A helical minibinder against an acyl carrier protein from Holdemania

The binder covers a mostly helical surface of the target, a Holdemania acyl carrier protein. On it, a hydrophobic patch lies beside a glutamate-rich stretch that runs through a loop, followed by a short helix bearing a threonine and two arginines. The structures here come from modelling, and every statement about binding is a prediction from those models, with nothing measured.

Target sequence: MIEKILAIITEVTGQPQLTLQTDLVRDLQLNSFDVVNIIIAFENEFGIEIETREIRHIQKIKDIADYLEKLGLHD

Starting binder sequence: SKRKLKKTVKRFRRELEELKEAFRKNPELAEELREDAESLYQVAQVYIEIVKGKDQSDPEIREILEALEEIREEVFALQEDITKWLQAQ

The binder, 89 residues long, lays its first helix along the acidic stretch and its second across the hydrophobic patch and the arginines. Each step mutates the running best and is compared with it. Target residues are labelled as such, and all others are the binder's.

Step 1. Tyrosine in place of Arg11, with phenylalanine in place of Tyr47, is predicted to weaken binding greatly. No reliable pose remains. Arg11, on helix 1, forms salt bridges with target Glu43 and Glu49 and a hydrogen bond to the backbone of target Ile50, while Tyr47, on helix 2, rests on target Ile40. The mutations remove a positive charge and a hydroxyl, and either loss could matter.

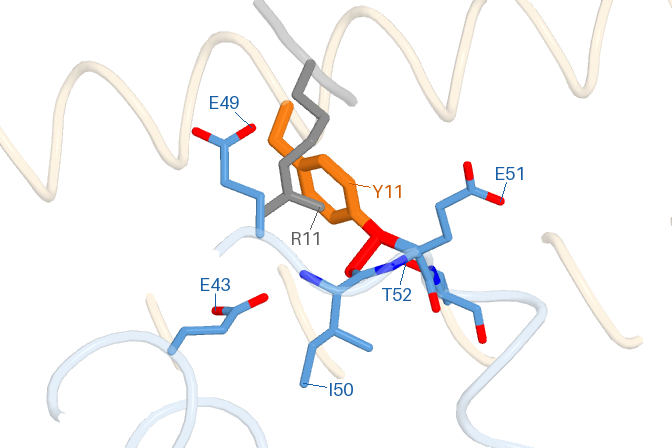
Tyrosine in place of Arg11 near target Glu43, Glu49 and Ile50, with the old side chain gray, the new one orange and target residues blue. Throughout, dashed lines are the polar contacts of just the one model drawn; the description keeps to bonds found in a majority of the models.

Step 2. With glutamine in place of Glu35 and histidine in place of Leu40, both on helix 2, the modelled interaction gets weaker. The salt bridge from position 35 to target Arg56 becomes a hydrogen bond. His40 still meets target Thr52, but Phe12 and Ser39 lose their packing there and Val43 leaves target Val36, suggesting a disturbed fit.

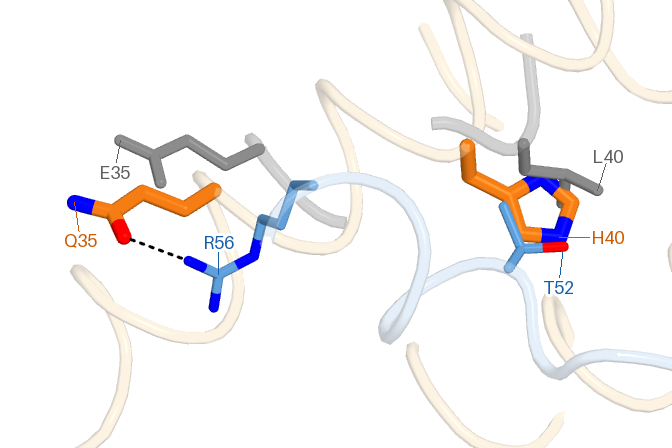
Glutamine in place of Glu35 and histidine in place of Leu40, with target Thr52 and Arg56.

Step 3. Glutamate in place of Val46, on helix 2, is predicted to be highly deleterious. Val46 nestles among target Phe33, Val36 and Ile40, and the mutant cannot be placed with confidence. Burying a carboxylate against these nonpolar side chains is probably too costly.

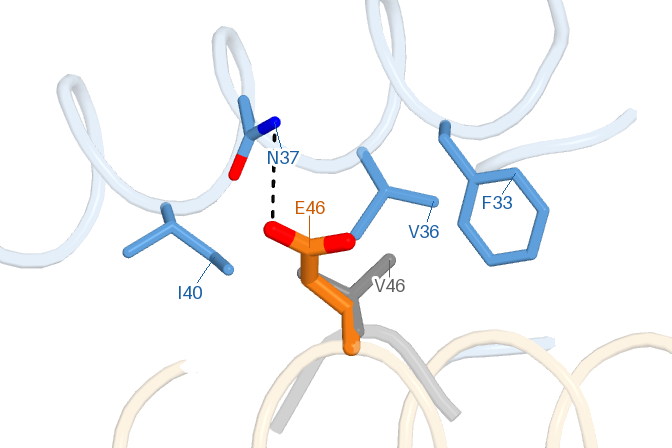
Glutamate in place of Val46, with target Phe33, Val36 and Ile40.

Step 4. Aspartate in place of Ser39 and methionine in place of Tyr47 make the design much less likely to bind, by the model. The parent's Ser39, on helix 2, lies against target Thr52, where a charge may fit poorly. The mutant has no dependable pose to show whether this or the change beside target Ile40 is responsible.

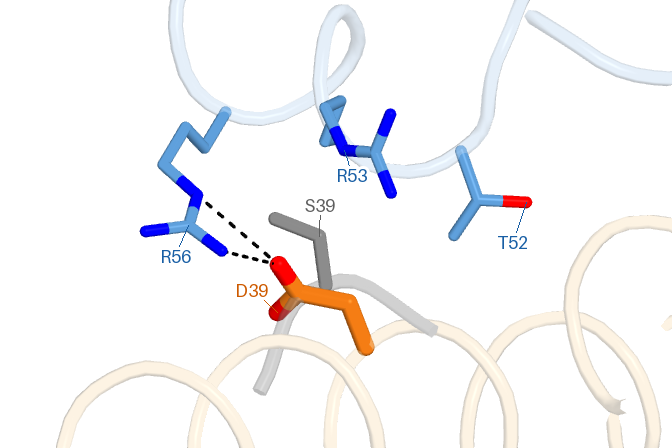
Aspartate in place of Ser39, with target Thr52, Arg53 and Arg56.

Step 5. On helix 1, glutamine in place of Arg14 and aspartate in place of Glu15 are predicted to be very harmful. The salt bridge from Arg14 to target Glu51 disappears. Glu15 hydrogen-bonds to both the side chain and backbone of target Thr52, whereas aspartate, one carbon shorter, only grazes that residue.

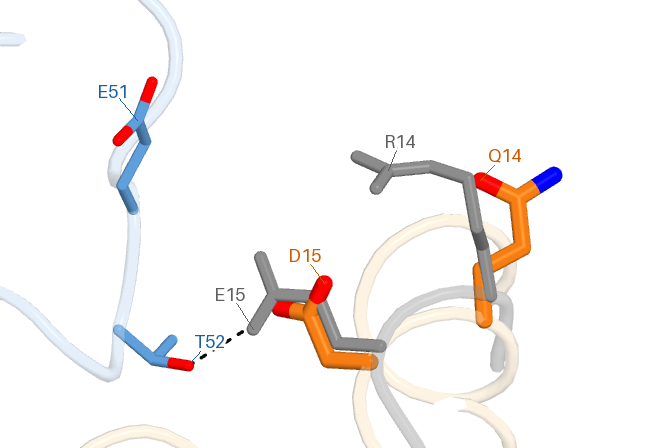
Glutamine in place of Arg14 and aspartate in place of Glu15, with target Glu51 and Thr52.

Step 6. Alanine in place of Val46, together with leucine in place of Tyr47, is predicted to weaken binding sharply. The model finds no convincing arrangement. Both side chains shrink, plausibly leaving the hydrophobic patch around target Ile40 poorly covered.

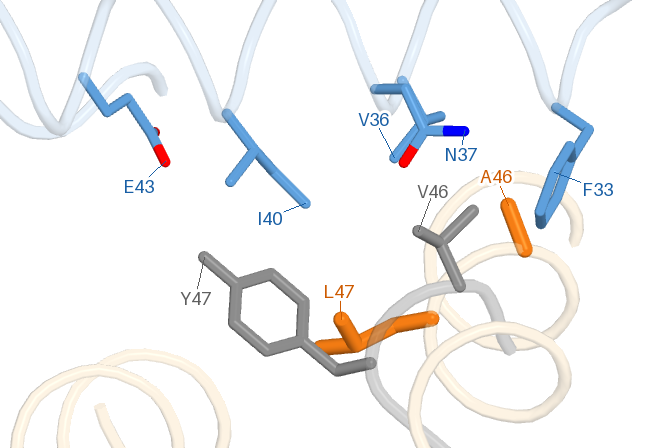
Alanine in place of Val46 and leucine in place of Tyr47, with target Phe33, Val36 and Ile40.

Step 7. Asparagine in place of Arg11 and phenylalanine in place of Gln42 are predicted to be deleterious. Short, neutral Asn11 offers just a hydrogen bond to target Glu49. Gln42, on helix 2, skims target Ser32 and Phe33, but the new ring finds no lasting contact, and Gln45 loses target Phe33. A new salt bridge between Glu18 and target Arg53 apparently does not compensate.

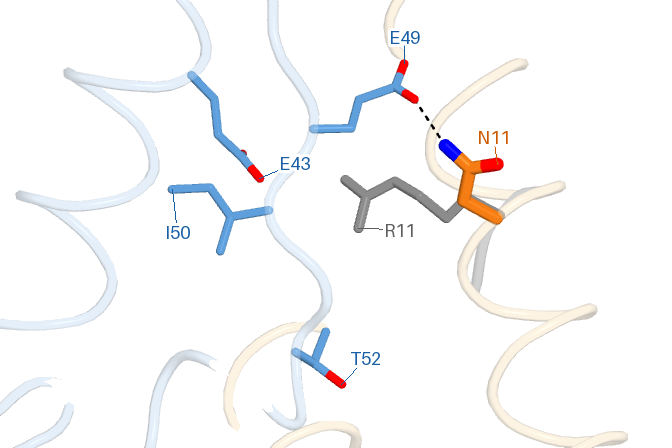
Asparagine in place of Arg11, with target Glu43, Glu49 and Ile50.

Step 8. Given asparagine in place of Ser39 and methionine in place of Tyr47, the modelled interaction gets much weaker. The pose is again uncertain. An uncharged residue near target Thr52 fares as poorly as the aspartate of step 4, casting suspicion on the shared methionine without isolating it.

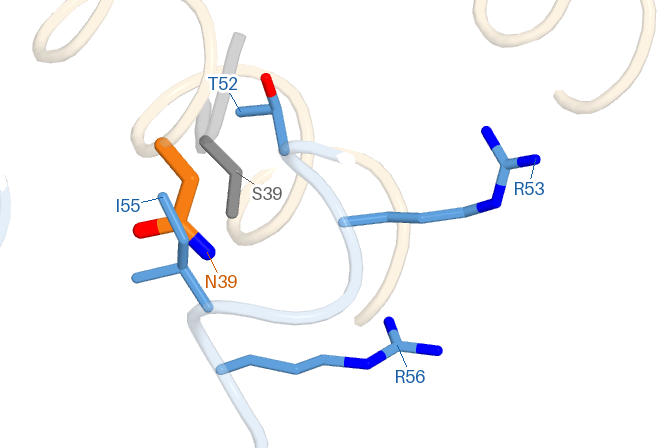
Asparagine in place of Ser39, with target Thr52, Arg53 and Arg56.

Step 9. Threonine in place of Gln42 is predicted to strengthen binding. Where glutamine hardly reaches target Ser32 and Phe33, threonine packs against both. Its compact, branched side chain seems to suit this edge of the hydrophobic patch. This design becomes the running best.

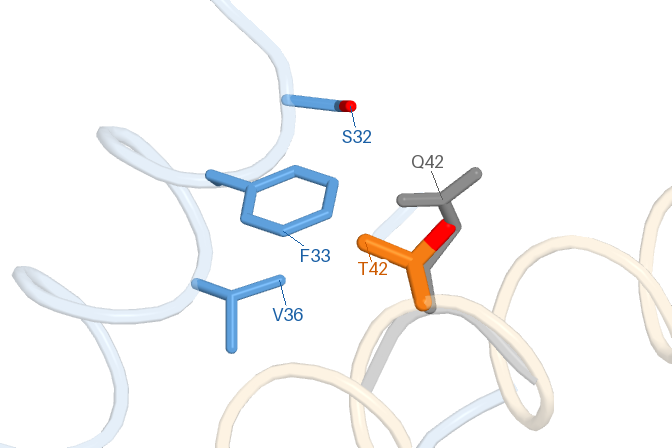
Threonine in place of Gln42, with target Ser32, Phe33 and Val36.

Step 10. Glutamine in place of Glu35, paired with alanine in place of Tyr47, is predicted to be strongly deleterious. The mutations remove the charge facing target Arg56 and the ring lying on target Ile40, and no trustworthy pose results. Gln35 retains a pose in step 2, so alanine is the likelier cause.

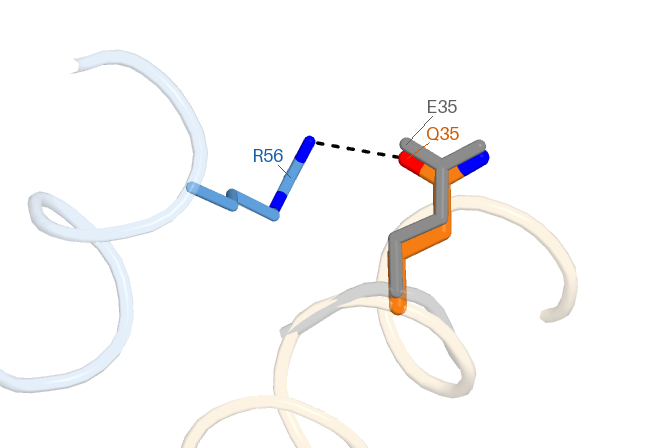
Glutamine in place of Glu35, with target Arg56.

Step 11. With glutamine in place of Glu35 and isoleucine in place of Val46, the design is less likely to bind, by the model. Gln35 trades the salt bridge with target Arg56 for a hydrogen bond. Ile46 keeps valine's contacts with target Phe33 and Val36, but Thr42 comes away from target Ser32 and Phe33, perhaps displaced by the extra bulk one turn along.

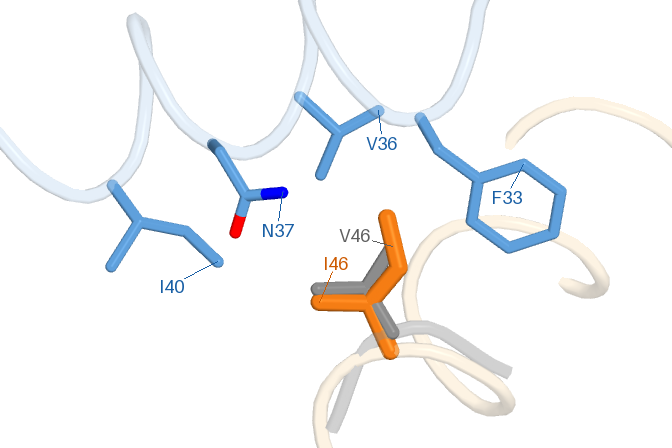
Isoleucine in place of Val46, with target Phe33, Val36 and Ile40.

Step 12. Leucine in place of Tyr47 is predicted to weaken binding severely. This mutation alone abolishes a well-defined pose, so it could account for step 6. Although Tyr47 contacts the nonpolar target Ile40, hydrophobicity seems insufficient here, and reach or a polar tip may also matter.

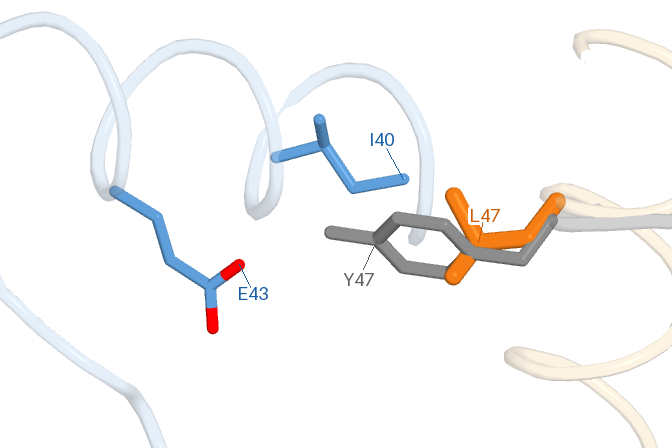
Leucine in place of Tyr47, with target Ile40 and Glu43.

Step 13. Arginine in place of Glu15 and histidine in place of Glu32 are predicted to be markedly harmful. Arg15 escapes the like charge of target Glu51, but gives up the hydrogen bonds to target Thr52 and approaches the positive target Arg53. On helix 2, His32 gains a hydrogen bond to target Arg56, while Asp36 and Leu40 lose packing on target Arg53 and Thr52, respectively.

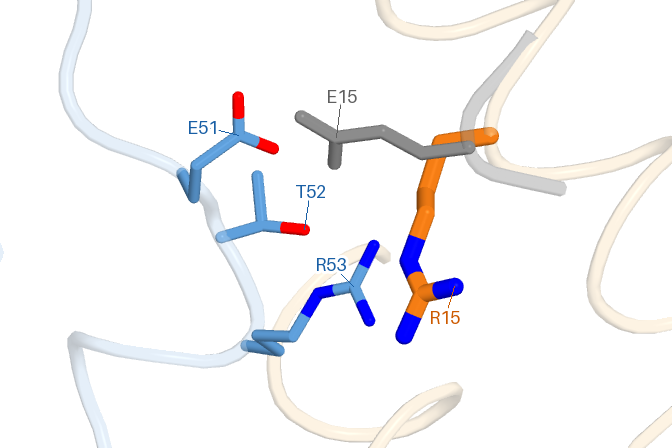
Arginine in place of Glu15, with target Glu51, Thr52 and Arg53.

Step 14. Arginine in place of Glu35 is predicted to be neutral. It still packs against target Arg56, although like charges now meet where there was a salt bridge. That bridge therefore seems to contribute little, and the running best keeps Glu35.

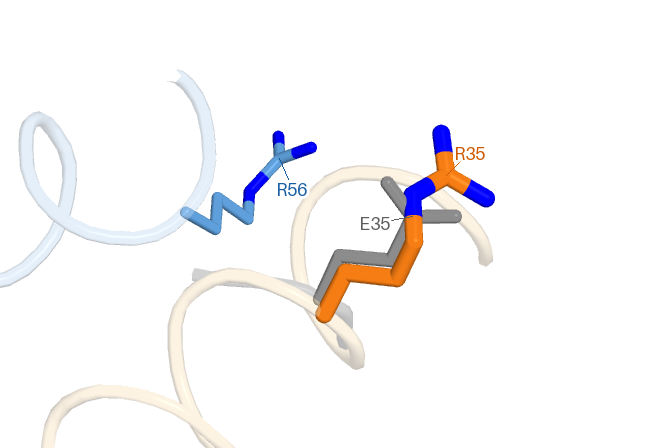
Arginine in place of Glu35, with target Arg56.

Step 15. The modelled interaction, with tyrosine in place of Ser39 and serine in place of Tyr47, gets far weaker. Tyr39 reaches target Ile55 and Arg56, but Ser47 is too short to stay on target Ile40. Phe12 also loses target Thr52, and Asp36 loses packing on target Arg53. The loss at position 47 may outweigh the new packing.

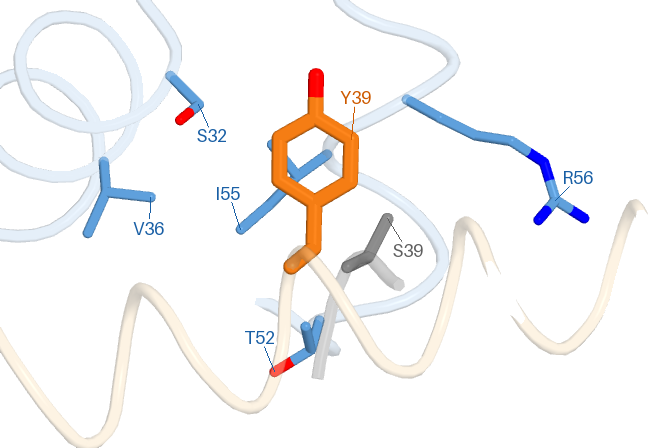
Tyrosine in place of Ser39, with target Thr52, Ile55 and Arg56.

Step 16. Arginine in place of Tyr47 and leucine in place of Glu49 are predicted to be beneficial. Arg47 preserves the packing on target Ile40 and adds a salt bridge to target Glu43. Like tyrosine, it is long with a polar end, a combination the other replacements lack. Further along helix 2, Leu49 covers target Phe33, where glutamate had no stable contact. Either mutation may supply the gain, and both enter the running best.

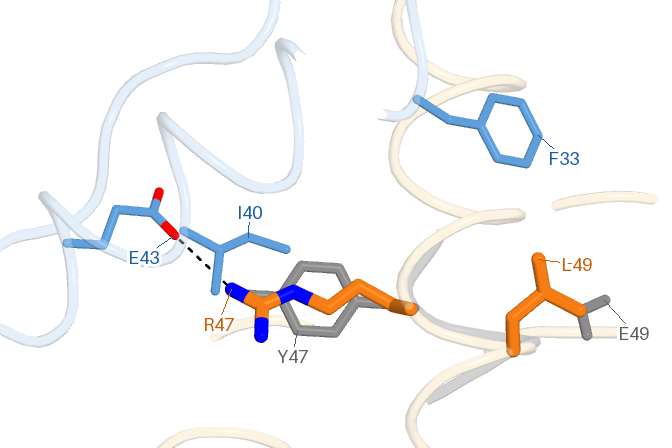
Arginine in place of Tyr47 and leucine in place of Glu49, with target Phe33, Ile40 and Glu43.

Step 17. Asparagine in place of Glu15 and tryptophan in place of Val43 leave the design far less likely to bind, by the model. No pose is well supported. Val43, on helix 2, fits against target Val36 and Thr52, where an indole may lack room, and asparagine may be too short for the hydrogen bonds of Glu15.

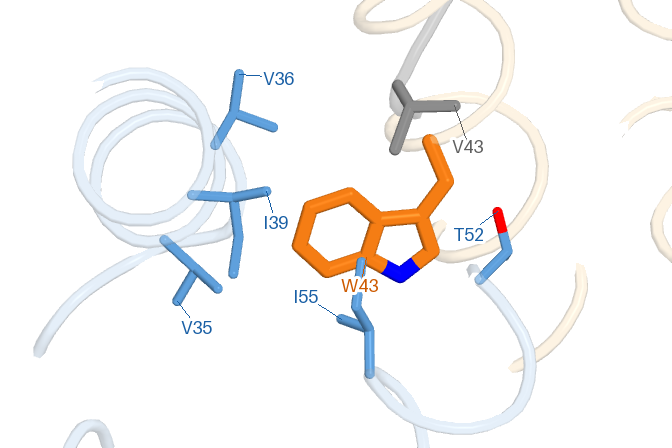
Tryptophan in place of Val43, with target Val36, Thr52 and Ile55.

Step 18. Lysine in place of Thr8, on helix 1, is predicted to be very deleterious. Threonine only brushes target Glu49, whereas lysine forms salt bridges with target Glu43 and Glu49. However, Arg11 loses target Glu43 and the backbone of target Ile50, and Arg14 loses target Glu51. The added charge appears to compete with a better-placed network.

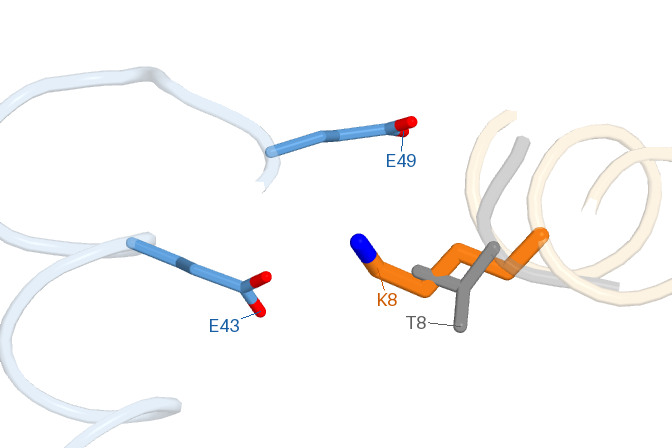
Lysine in place of Thr8, with target Glu43 and Glu49.

Step 19. Leucine in place of Phe12, on helix 1, and leucine in place of Asp36, on helix 2, are predicted to be helpful. Position 12 stays in marginal contact with target Thr52. Leu36 packs on target Arg53, presumably along its aliphatic stem. Asp36 and Glu35 no longer pair with target Arg56, and Glu32 takes over. The contacts do not settle which mutation matters more, and both are carried forward.

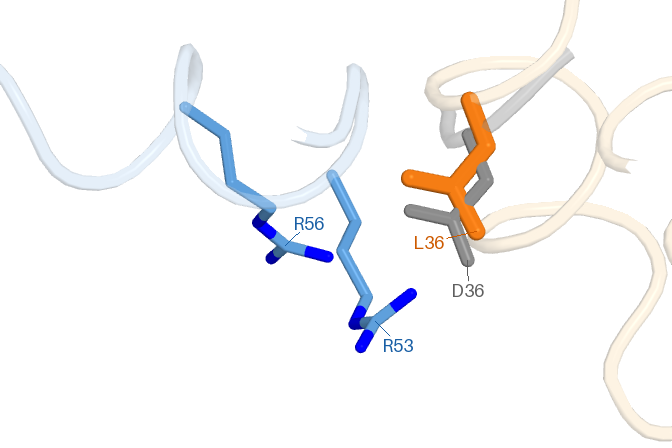
Leucine in place of Asp36, with target Arg53 and Arg56.

The best design overall combines the mutations of steps 9, 16 and 19. It has a confidently modelled interface and is predicted to bind much more strongly than the starting design.

Final binder sequence: SKRKLKKTVKRLRRELEELKEAFRKNPELAEELRELAESLYTVAQVRILIVKGKDQSDPEIREILEALEEIREEVFALQEDITKWLQAQ

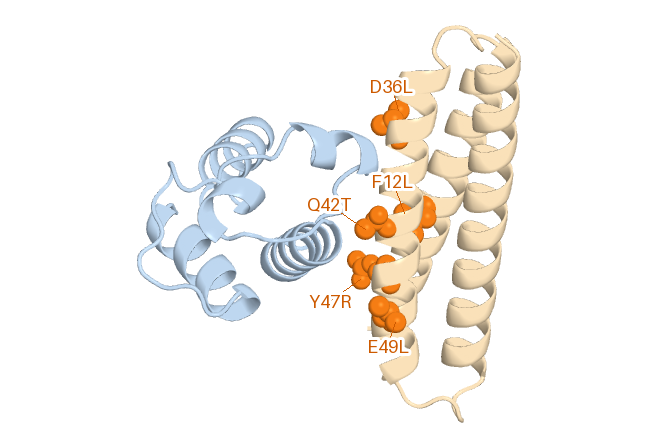
The whole final complex, with the target pale blue, the binder pale orange and side chains that differ from the start as orange spheres.

Against this target, the predictions favor close coverage of the hydrophobic patch: compact Thr42 against target Ser32 and Phe33, valines at 43 and 46, and Leu49 on target Phe33. Position 47 appears to need a long, polar-tipped side chain over target Ile40, with arginine also reaching target Glu43. Along the acidic stretch, they favor Arg11 and Arg14, with Glu15 hydrogen-bonded to target Thr52. Leucine at 36 is compatible with target Arg53, while the charge at 35 matters little. The predictions argue against glutamate at 46, short or purely nonpolar residues at 47 and lysine at 8, and, less certainly because other mutations accompany them, against a bulky ring at 43 or replacing Glu15.